User: The target is a bacterial acyl-CoA thioesterase.

Target sequence: MLIHKTKVQVLFGDTDPYGVVYFVAYFRYFHQGIEEFLRHIGISPKTFFRNREEKFGMPKVAADCRFFMPAFYGDLLEMHTSIKEVKEKAIVFQFQFYRPPETRLAAEGSVTFVAIDHAWNAIPLPKIIAEKIEGL

Starting binder: GKLKFDDFDDELVEFDFRHGDTEYAIIGLFDLANNTLNEVIHLIKKGDDGDDEEVENISEEEAEIMLSEAQKDLFEDSDFTARIINLDFEDDD

Structure prediction before any mutation:
Amino acid sequence: MLIHKTKVQVLFGDTDPYGVVYFVAYFRYFHQGIEEFLRHIGISPKTFFRNREEKFGMPKVAADCRFFMPAFYGDLLEMHTSIKEVKEKAIVFQFQFYRPPETRLAAEGSVTFVAIDHAWNAIPLPKIIAEKIEGL
Amino acid sequence: GKLKFDDFDDELVEFDFRHGDTEYAIIGLFDLANNTLNEVIHLIKKGDDGDDEEVENISEEEAEIMLSEAQKDLFEDSDFTARIINLDFEDDD
């Protein structure tokens, strides 16, 4: 299983008055991890989310996060991005967050994409994506 | 075309969290790019056996304070979860 590690610098604007990272900021971090993961395996994020030449899109259809400990302004988080599941028509990415030197999990979550055609019908994963995923 | 989070992307998010001895759900419109709660749609006080109660007339500021206090007191293995619930998907199962 390929795990891509992303360093996430917590920004001032990510935090509440206590200096604690807003829970919703994690969804932006997920997107960063997805883009880095895709680039690492040779898929341009631009052509993943919408591919005009191959006539498919990959809309996000679910996203969730569970939180176990707070993170703070100034923290450098370590996010692990991996593929949790490859379905006929969908890909589920998963994420784990750590606050080094703490070794316990700070948060975890997932994002699900479904392949669609131009008429918004769910379709099998395009081969250009499926082949890259299978080679991992 | 972007089907992802960007700088101007409001999402409908449900938070399930504990505040004090009570479990709540906040459903609100969030500007994920700026971490701003733009509108509270529902604040639900969870009850036993499905006796949930909607809390009326909460301001966005009051809701953010509740979330901030819950975040500050967060402990490992808590039921603090968030999910985006307005994602557009047309697959009829």
């Amino acid at each position: 299983m390929l795990i891509h590690k992303t360093k996430v610098q917590v920004l001032f604007g990510d935090t509440d008055p206590y200096g604690v990272v807003y829970f919703v900021a994690y969804f932006r971090y997920f997107h960063q991890g997805i883009e880095e993961f895709l680039r690492h395996i040779g898929i341009s994020p631009k052509t993943f989310f919408r591919n005009r030449e191959e006539k498919f899109g990959m809309p996000k259809v679910a996203a969730d996060c569970r939180f176990f400990m707070p993170a703070f302004y100034g923290d450098l988080l370590e996010m692990h991005t991996s593929i949790k599941e490859v379905k006929e028509k969908a890909i589920v990415f998963q994420f784990q967050f750590y606050r080094p030197p703490e070794t316990r999990l700070a948060a975890e979550g997932s994002v699900t994409f479904v392949a669609i055609d131009h008429a918004w019908n769910a379709i099998p994963l395009p081969k250009i994506i499926a082949e890259k995923i299978e080679g991992l | 075309g972007k089907l992802k989070f960007d700088d101007f992307d409001d999402e409908l998010v449900e938070f399930d969290f504990r505040h004090g001895d009570t479990e709540y759900a906040i459903i609100g419109l969030f500007d994920l790019a700026n971490n701003t709660l733009n509108e509270v749609i529902h604040l639900i006080k969870k009850g036993d056996d499905g006796d949930d109660e909607e809390v009326e007339n909460i301001s966005e500021e009051e809701a953010e304070i509740m979330l901030s206090e819950a975040q500050k007191d967060l402990f490992e293995d808590s039921d603090f979860t968030a999910r985006i619930i307005n994602l557009d998907f047309e697959d009829d199962d």

All structures and outcomes here are computational predictions, not measurements.

What does L32Y/L74F/E76T/F80L do to the binder?

Model: The mutant ranks far lower, and no reliable complex is predicted. In the starting design, binder L32 rests on target V24, L74 lies against target F23 and the stretch from F67 to P70, and F80 touches target F23 and F67. E76 has no consistent partner. Reshaping these hydrophobic side chains together may spoil the fit, but the blame cannot be divided among the mutations. The starting design remains the parent.

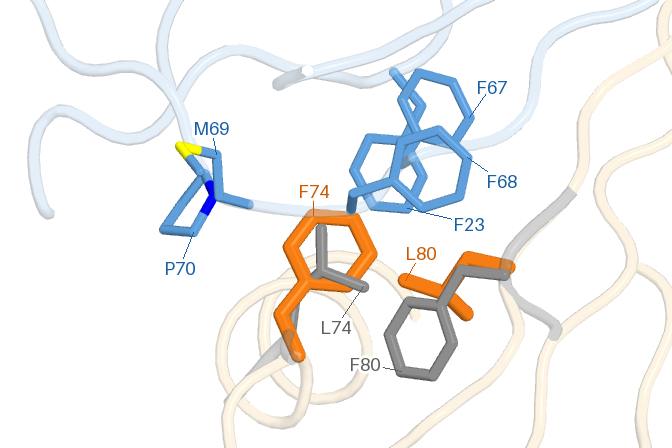
L74F and F80L near target F23 and F67 to P70, with old side chains in gray, new ones in orange and target residues in blue. Dashes in these pictures mark polar contacts in a single prediction; the description keeps to bonds found in a majority of the models.

User: What about K72L?

Model: The modelled interface improves, and this mutant becomes the parent. Position 72, in the binder's helix, lies against target Y18 both before and after. Since the partner is the same, the gain probably comes from a better match: leucine offers the aromatic ring a compact nonpolar surface, whereas lysine is flexible and charged.

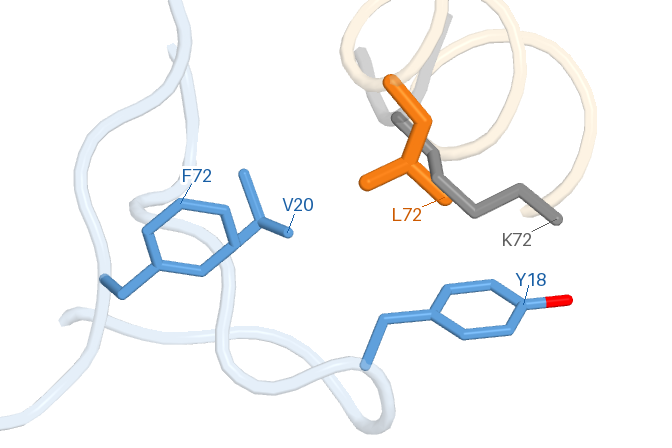
K72L beside target Y18, V20 and F72.

User: How does F5W/F8Y/L67H/F89M fare?

Model: It is strongly disfavored by the calculation, which finds no dependable binding mode, so the parent stays. Binder F5 and L67 only graze the target, while F8 leans on target R28. Binder F89 sits in a hydrophobic patch formed by target V61, V114, I116, W120 and A122. Losing that ring is a plausible cause, though it is not tested separately.

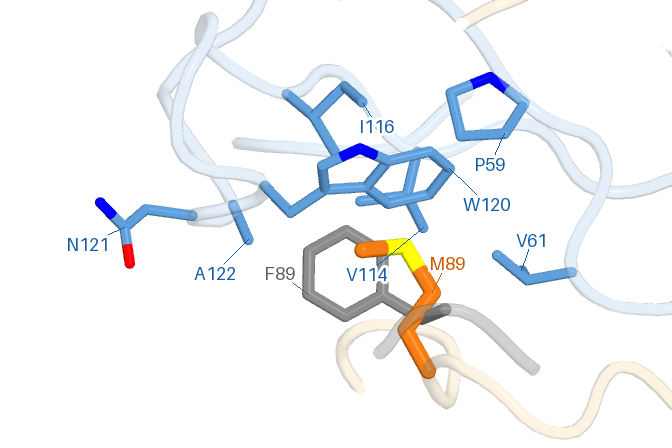
F89M among target V61, V114, I116, W120 and A122.

User: And L67N/E69V/Q71E/A82I?

Model: This mutant ranks far below the parent and cannot be placed on the target with confidence. Binder L67 and E69 are peripheral, but Q71 contacts target V20 and F23. Binder A82 faces target F27 and F67, its backbone hydrogen-bonded to target C65. Isoleucine might crowd that strand pairing, or the new charge at 71 might be unwelcome; either could contribute.

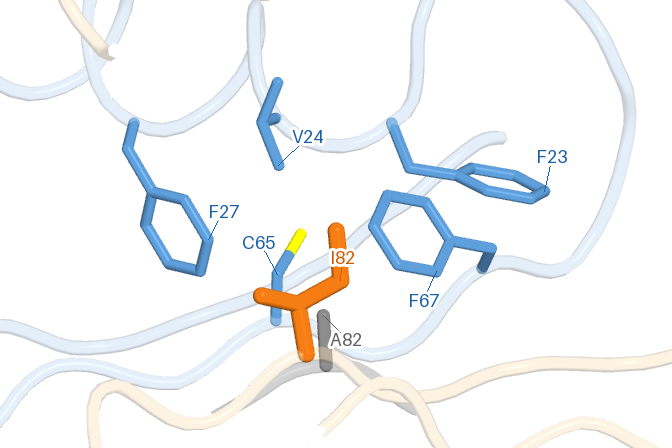
A82I near target F27, C65 and F67, with the mutant overlaid on the parent's pose.

User: What happens with F15P?

Model: It is predicted to destabilize the complex severely, leaving no trustworthy pose. Binder F15, in the first strand, covers target F23 and V24. Proline removes the aromatic ring and also the backbone NH that a strand uses for pairing, so both the contact and the binder's own sheet may suffer.

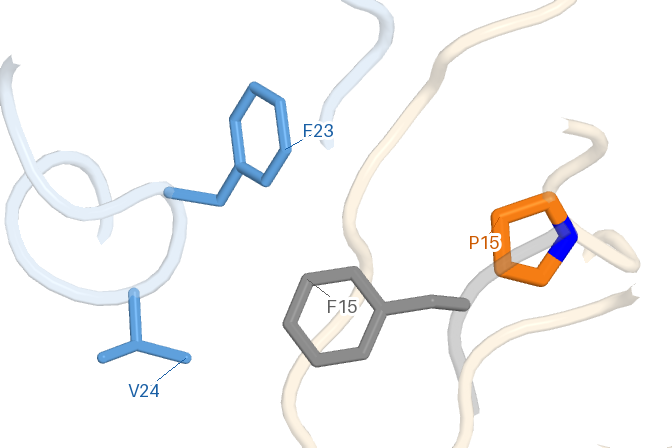
F15P by target F23 and V24, with the mutant superimposed on the parent's pose.

User: What is the effect of L3F?

Model: The ranking hardly moves, and the mutation is not kept. Binder L3 has no persistent contact in this parent, whereas phenylalanine reaches target I116. An extra contact from a loop near the chain's end evidently need not help, perhaps because that segment is mobile.

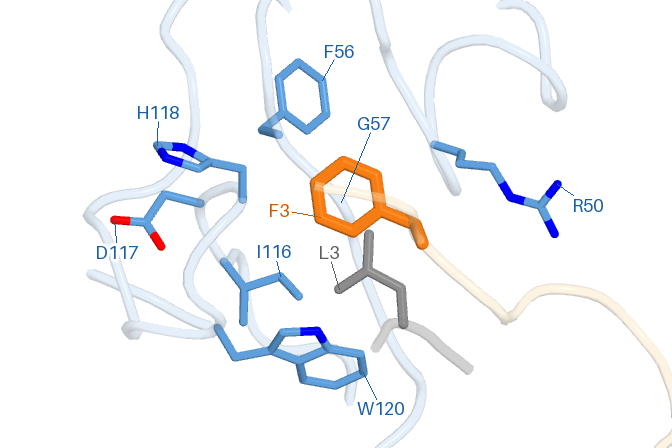
L3F near target R50, G57, I116 and W120.

User: How about F30N/L74G/R83M/F89V?

Model: The modelled interface deteriorates drastically, with no credible arrangement of the two chains. In the parent, binder F30 touches target V24, L74 meets target F67, M69 and P70, R83 lies along target D64, and F89 occupies the patch around target V114. The mutant strips nonpolar bulk from widely separated sites, which likely explains the loss without singling out any of them.

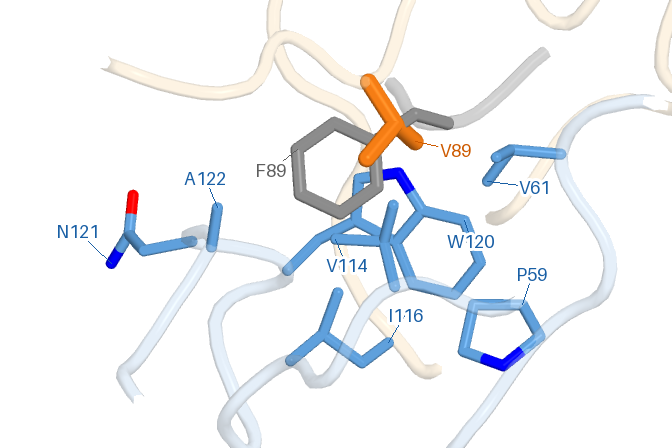
F89V facing target V61, V114, I116 and W120.

User: What comes of K4M/L32F/L72F/F75I?

Model: A much weaker binder is expected, and the prediction settles on no clear pose. Binder K4 only brushes target W120. Binder L32 contacts target V24 and F27, with its backbone hydrogen-bonded to R28, while L72 rests on target Y18 and F75 on target P70. An aromatic ring at 32 again accompanies a large loss, hinting at limited room, but other mutations come with it both times.

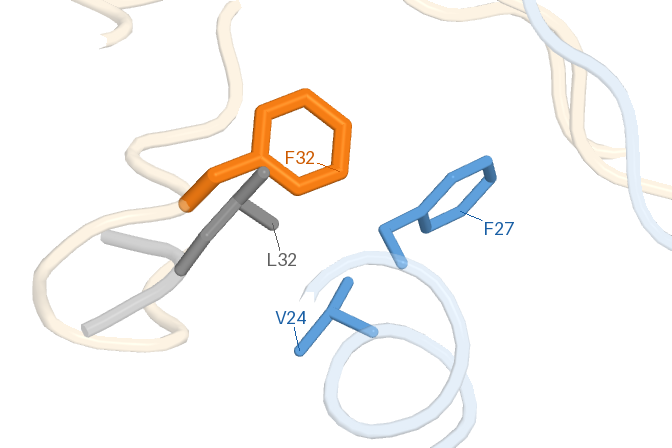
L32F next to target V24 and F27.

User: And N35M?

Model: It ranks lower, so the parent is retained. Binder N35, in the third strand, hydrogen-bonds to target R28 and the backbone of G13, and touches Y22. Methionine lies against target D14, Y22, V24 and A25 but cannot replace those bonds. Binder L32 also loses its backbone bond to R28, and binder L74 its contact with target P70. Polar bonding seems to be worth more here than added nonpolar surface.

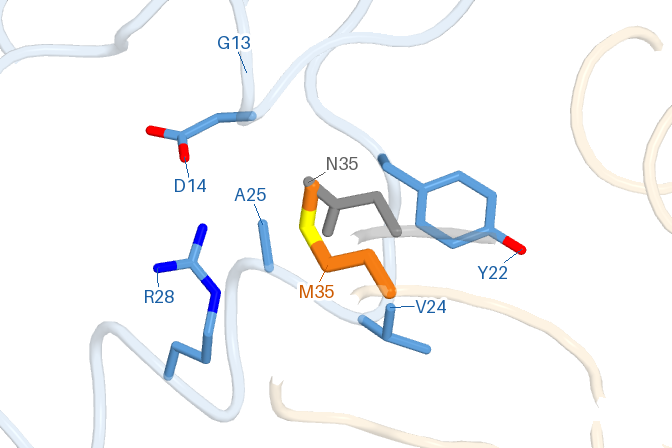
N35M amid target G13, D14, Y22, V24, A25 and R28.

User: What does Q71D do?

Model: The calculation disfavors it heavily and yields no convincing complex. Binder Q71 reaches from the helix to target V20 and F23, and in the starting model it also hydrogen-bonds to target D16 and the F23 backbone. Aspartate is shorter, lacks the amide donor and would bring negative charge near D16. A dislike of acids here would also fit the earlier mutant containing Q71E.

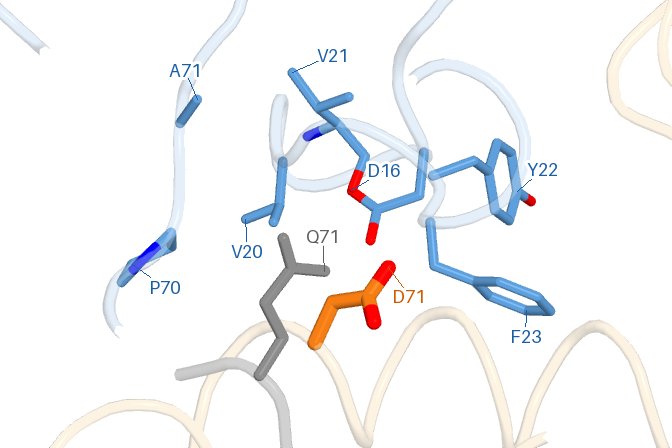
Q71D near target D16, V20, Y22 and F23.

User: How does F15W compare with the parent?

Model: It ranks far lower, with no well-defined pose. Tryptophan keeps binder position 15 aromatic, yet apparently cannot stand in for phenylalanine against target F23 and V24. Taken with F15P, this suggests that the site needs a ring of about phenylalanine's size on an intact strand.

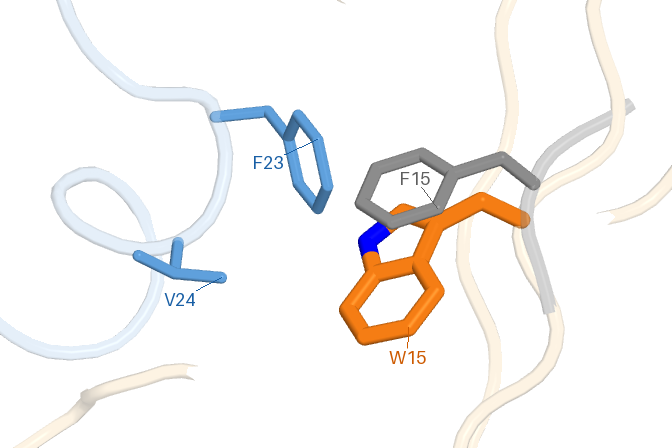
F15W beside target F23 and V24.

User: What about F80Y?

Model: The modelled interface improves greatly, making this the new parent. Binder Y80 keeps both the backbone hydrogen bonding and the packing with target F67, but no longer touches target F23. Binder V13 now contacts F23, and binder E76 gains a backbone bond with target F68. The added hydroxyl has no evident target partner, so the benefit may come indirectly, from a resettling of the loop.

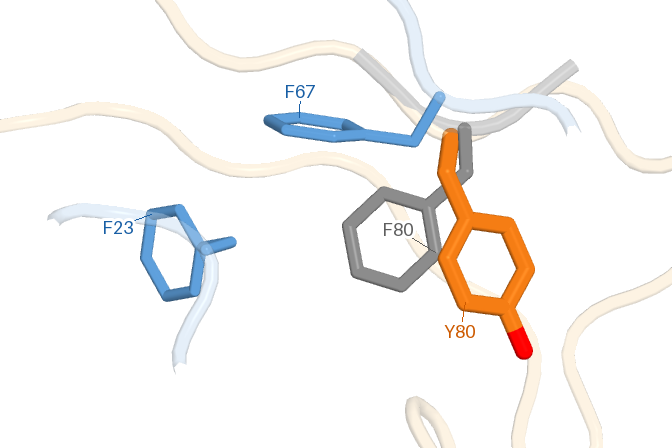
F80Y with target F23 and F67.

User: And F30A?

Model: This is predicted to destabilize the complex greatly, and no reliable pose survives. Binder F30, in the second strand, now spans target Y22, F23 and V24. Alanine's methyl group could cover little of that surface, so the ring looks like an important anchor, although it may also support the binder's fold.

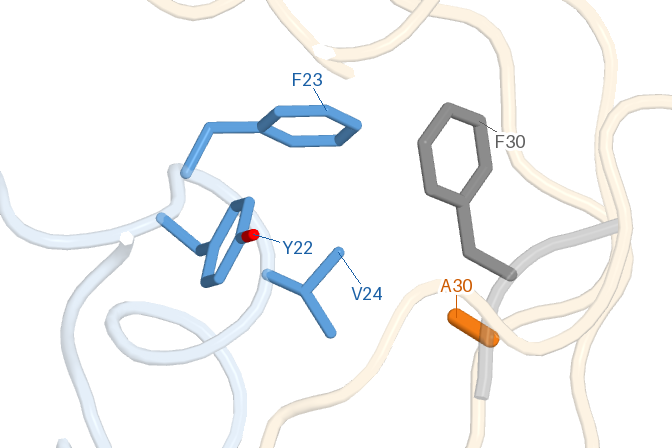
F30A opposite target Y22, F23 and V24.

User: What happens with E90D?

Model: The mutant ranks about level with the parent and is set aside. Neither glutamate nor aspartate at this binder loop position makes a lasting target contact, so shortening the side chain while keeping its charge presumably has little to disturb.

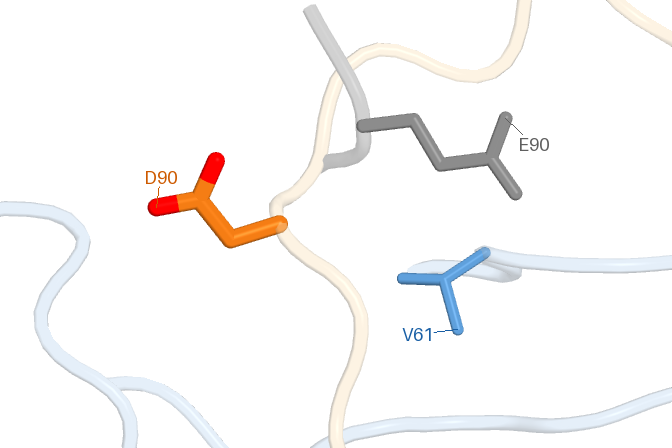
E90D near target V61.

User: And E90F, at the same position?

Model: The modelled interface is essentially unchanged, and E90 stays. The new binder F90 contacts target V61, V114, I116 and A122, but its neighbor F89 loses V61, V114 and I116. One ring largely replaces the other, which suggests that the patch has room for only one.

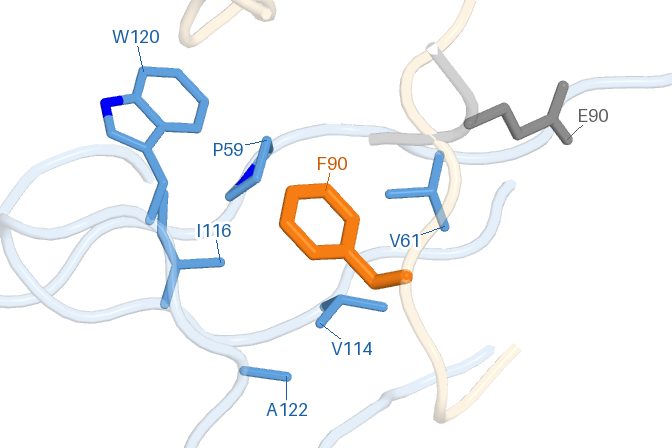
E90F by target V61, V114, I116 and A122, with the parent overlaid on the mutant's pose.

User: How does K2V/F15D/F30M/S68V fare?

Model: It is expected to bind far more weakly, and its placement on the target is uncertain. Binder K2 scarcely meets target W120, and S68 touches target Y18. Binder F15, now against target F23 and F67, and F30, against target Y22 to V24, both lose their rings. The single mutants at 15 and 30 make these the likeliest causes, though this combination cannot confirm it.

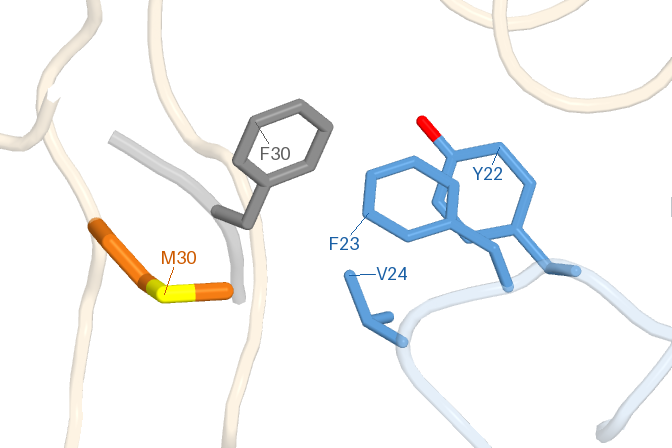
F30M near target Y22, F23 and V24, with the mutant placed on the parent's pose.

User: What about L32I/A33K/N35S/T81S?

Model: It is favored by the calculation and becomes the parent. Binder I32 keeps the contact with target V24 and the backbone bond to R28, and also touches F27. Binder K33 bonds to R28 through its backbone, where alanine was only marginally in contact. Binder S35 gives up the bond to target G13 but keeps R28 and Y22 and adds D14, while S81 lies against target R66 as threonine did.

Farther away, binder K4 gains backbone bonding and packing with target K60, and binder F5 meets target I116. Binder F8 loses target R28, and binder L87 loses K60. The gain belongs to the set as a whole.

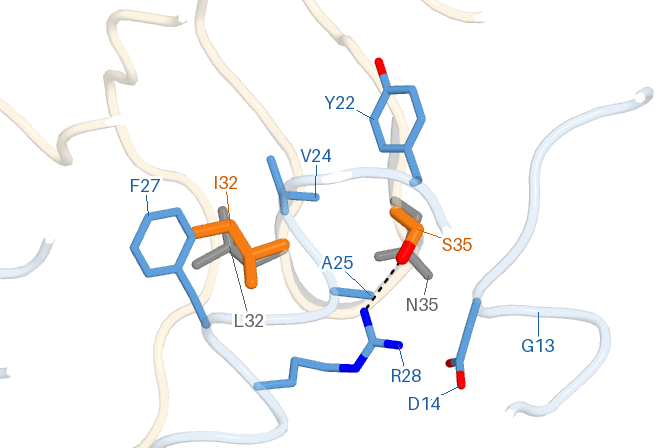
N35S and L32I around target D14, Y22, V24, F27 and R28.

User: And D6N/K33D/S35N/L72F?

Model: The modelled interface deteriorates, so the parent stands. Binder D6 forms a salt bridge with target R50 and a backbone bond to K60; neutral N6 has neither and touches target F49 instead. Binder D33 loses the backbone bond to target R28, and the contacts of binder K4 with K60 and F5 with I116 disappear. Binder N35 regains its bond to target G13, and binder F72 meets target Y18 and V20 just as leucine does. The lost polar links may outweigh the restored one, though no mutation is isolated.

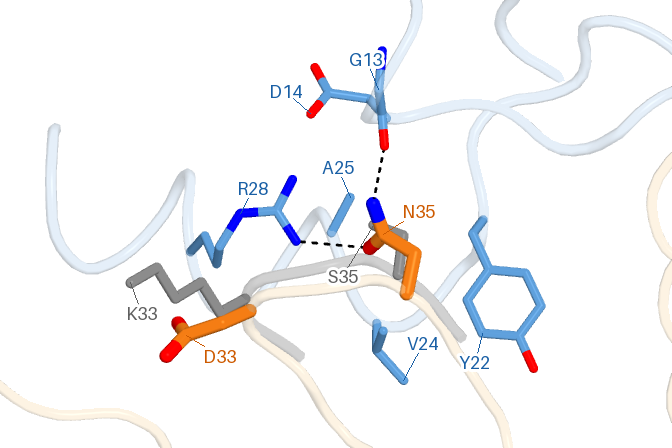
S35N and K33D near target G13, D14, Y22 and R28.

User: Which design is best overall?

Model: The one carrying L32I/A33K/N35S/K72L/F80Y/T81S, which ranks far above the start and has a confidently predicted interface.

Final binder: GKLKFDDFDDELVEFDFRHGDTEYAIIGLFDIKNSTLNEVIHLIKKGDDGDDEEVENISEEEAEIMLSEAQLDLFEDSDYSARIINLDFEDDD

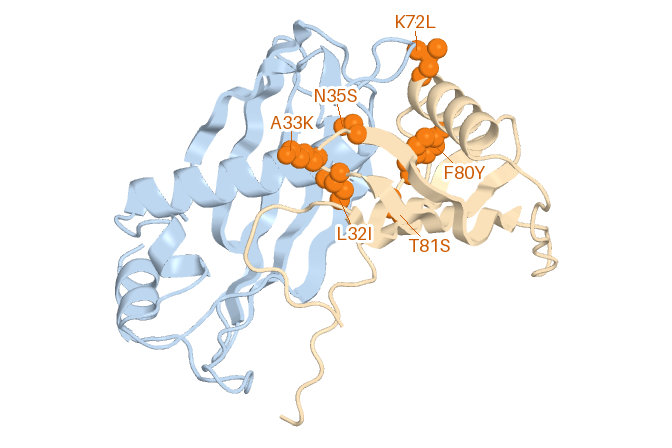
The whole final complex, with the target in pale blue, the binder in pale orange and side chains that differ from the start as orange spheres.

User: What does this target want from a binder?

Model: The predictions favor close-fitting hydrophobic cover over target Y22, F23, V24, F27 and F67. That means phenylalanine at binder positions 15 and 30, tyrosine at 80 and, less certainly, an aliphatic residue at 32. In the binder's helix they favor neutral glutamine at 71, next to target F23, and leucine at 72, against target Y18. Binder L74 covers target F67 to P70, and a single ring, F89, appears sufficient for target V61, V114 and I116.

Polar contacts seem to hold these surfaces in register. The backbones of binder Y80, A82 and I84 pair with target F67, C65 and A63. Target R28 bonds to the binder backbone at 32 and 33 and to a small polar residue at 35, while binder D6 pairs with target R50. The case for particular side chains at 6, 74, 82 and 89 rests only on contacts and combined mutations.

The calculation disfavors proline or tryptophan at binder 15, alanine at 30, aspartate at 71 and methionine at 35. Extra rings at 3 or 90 bring new contacts but no predicted benefit.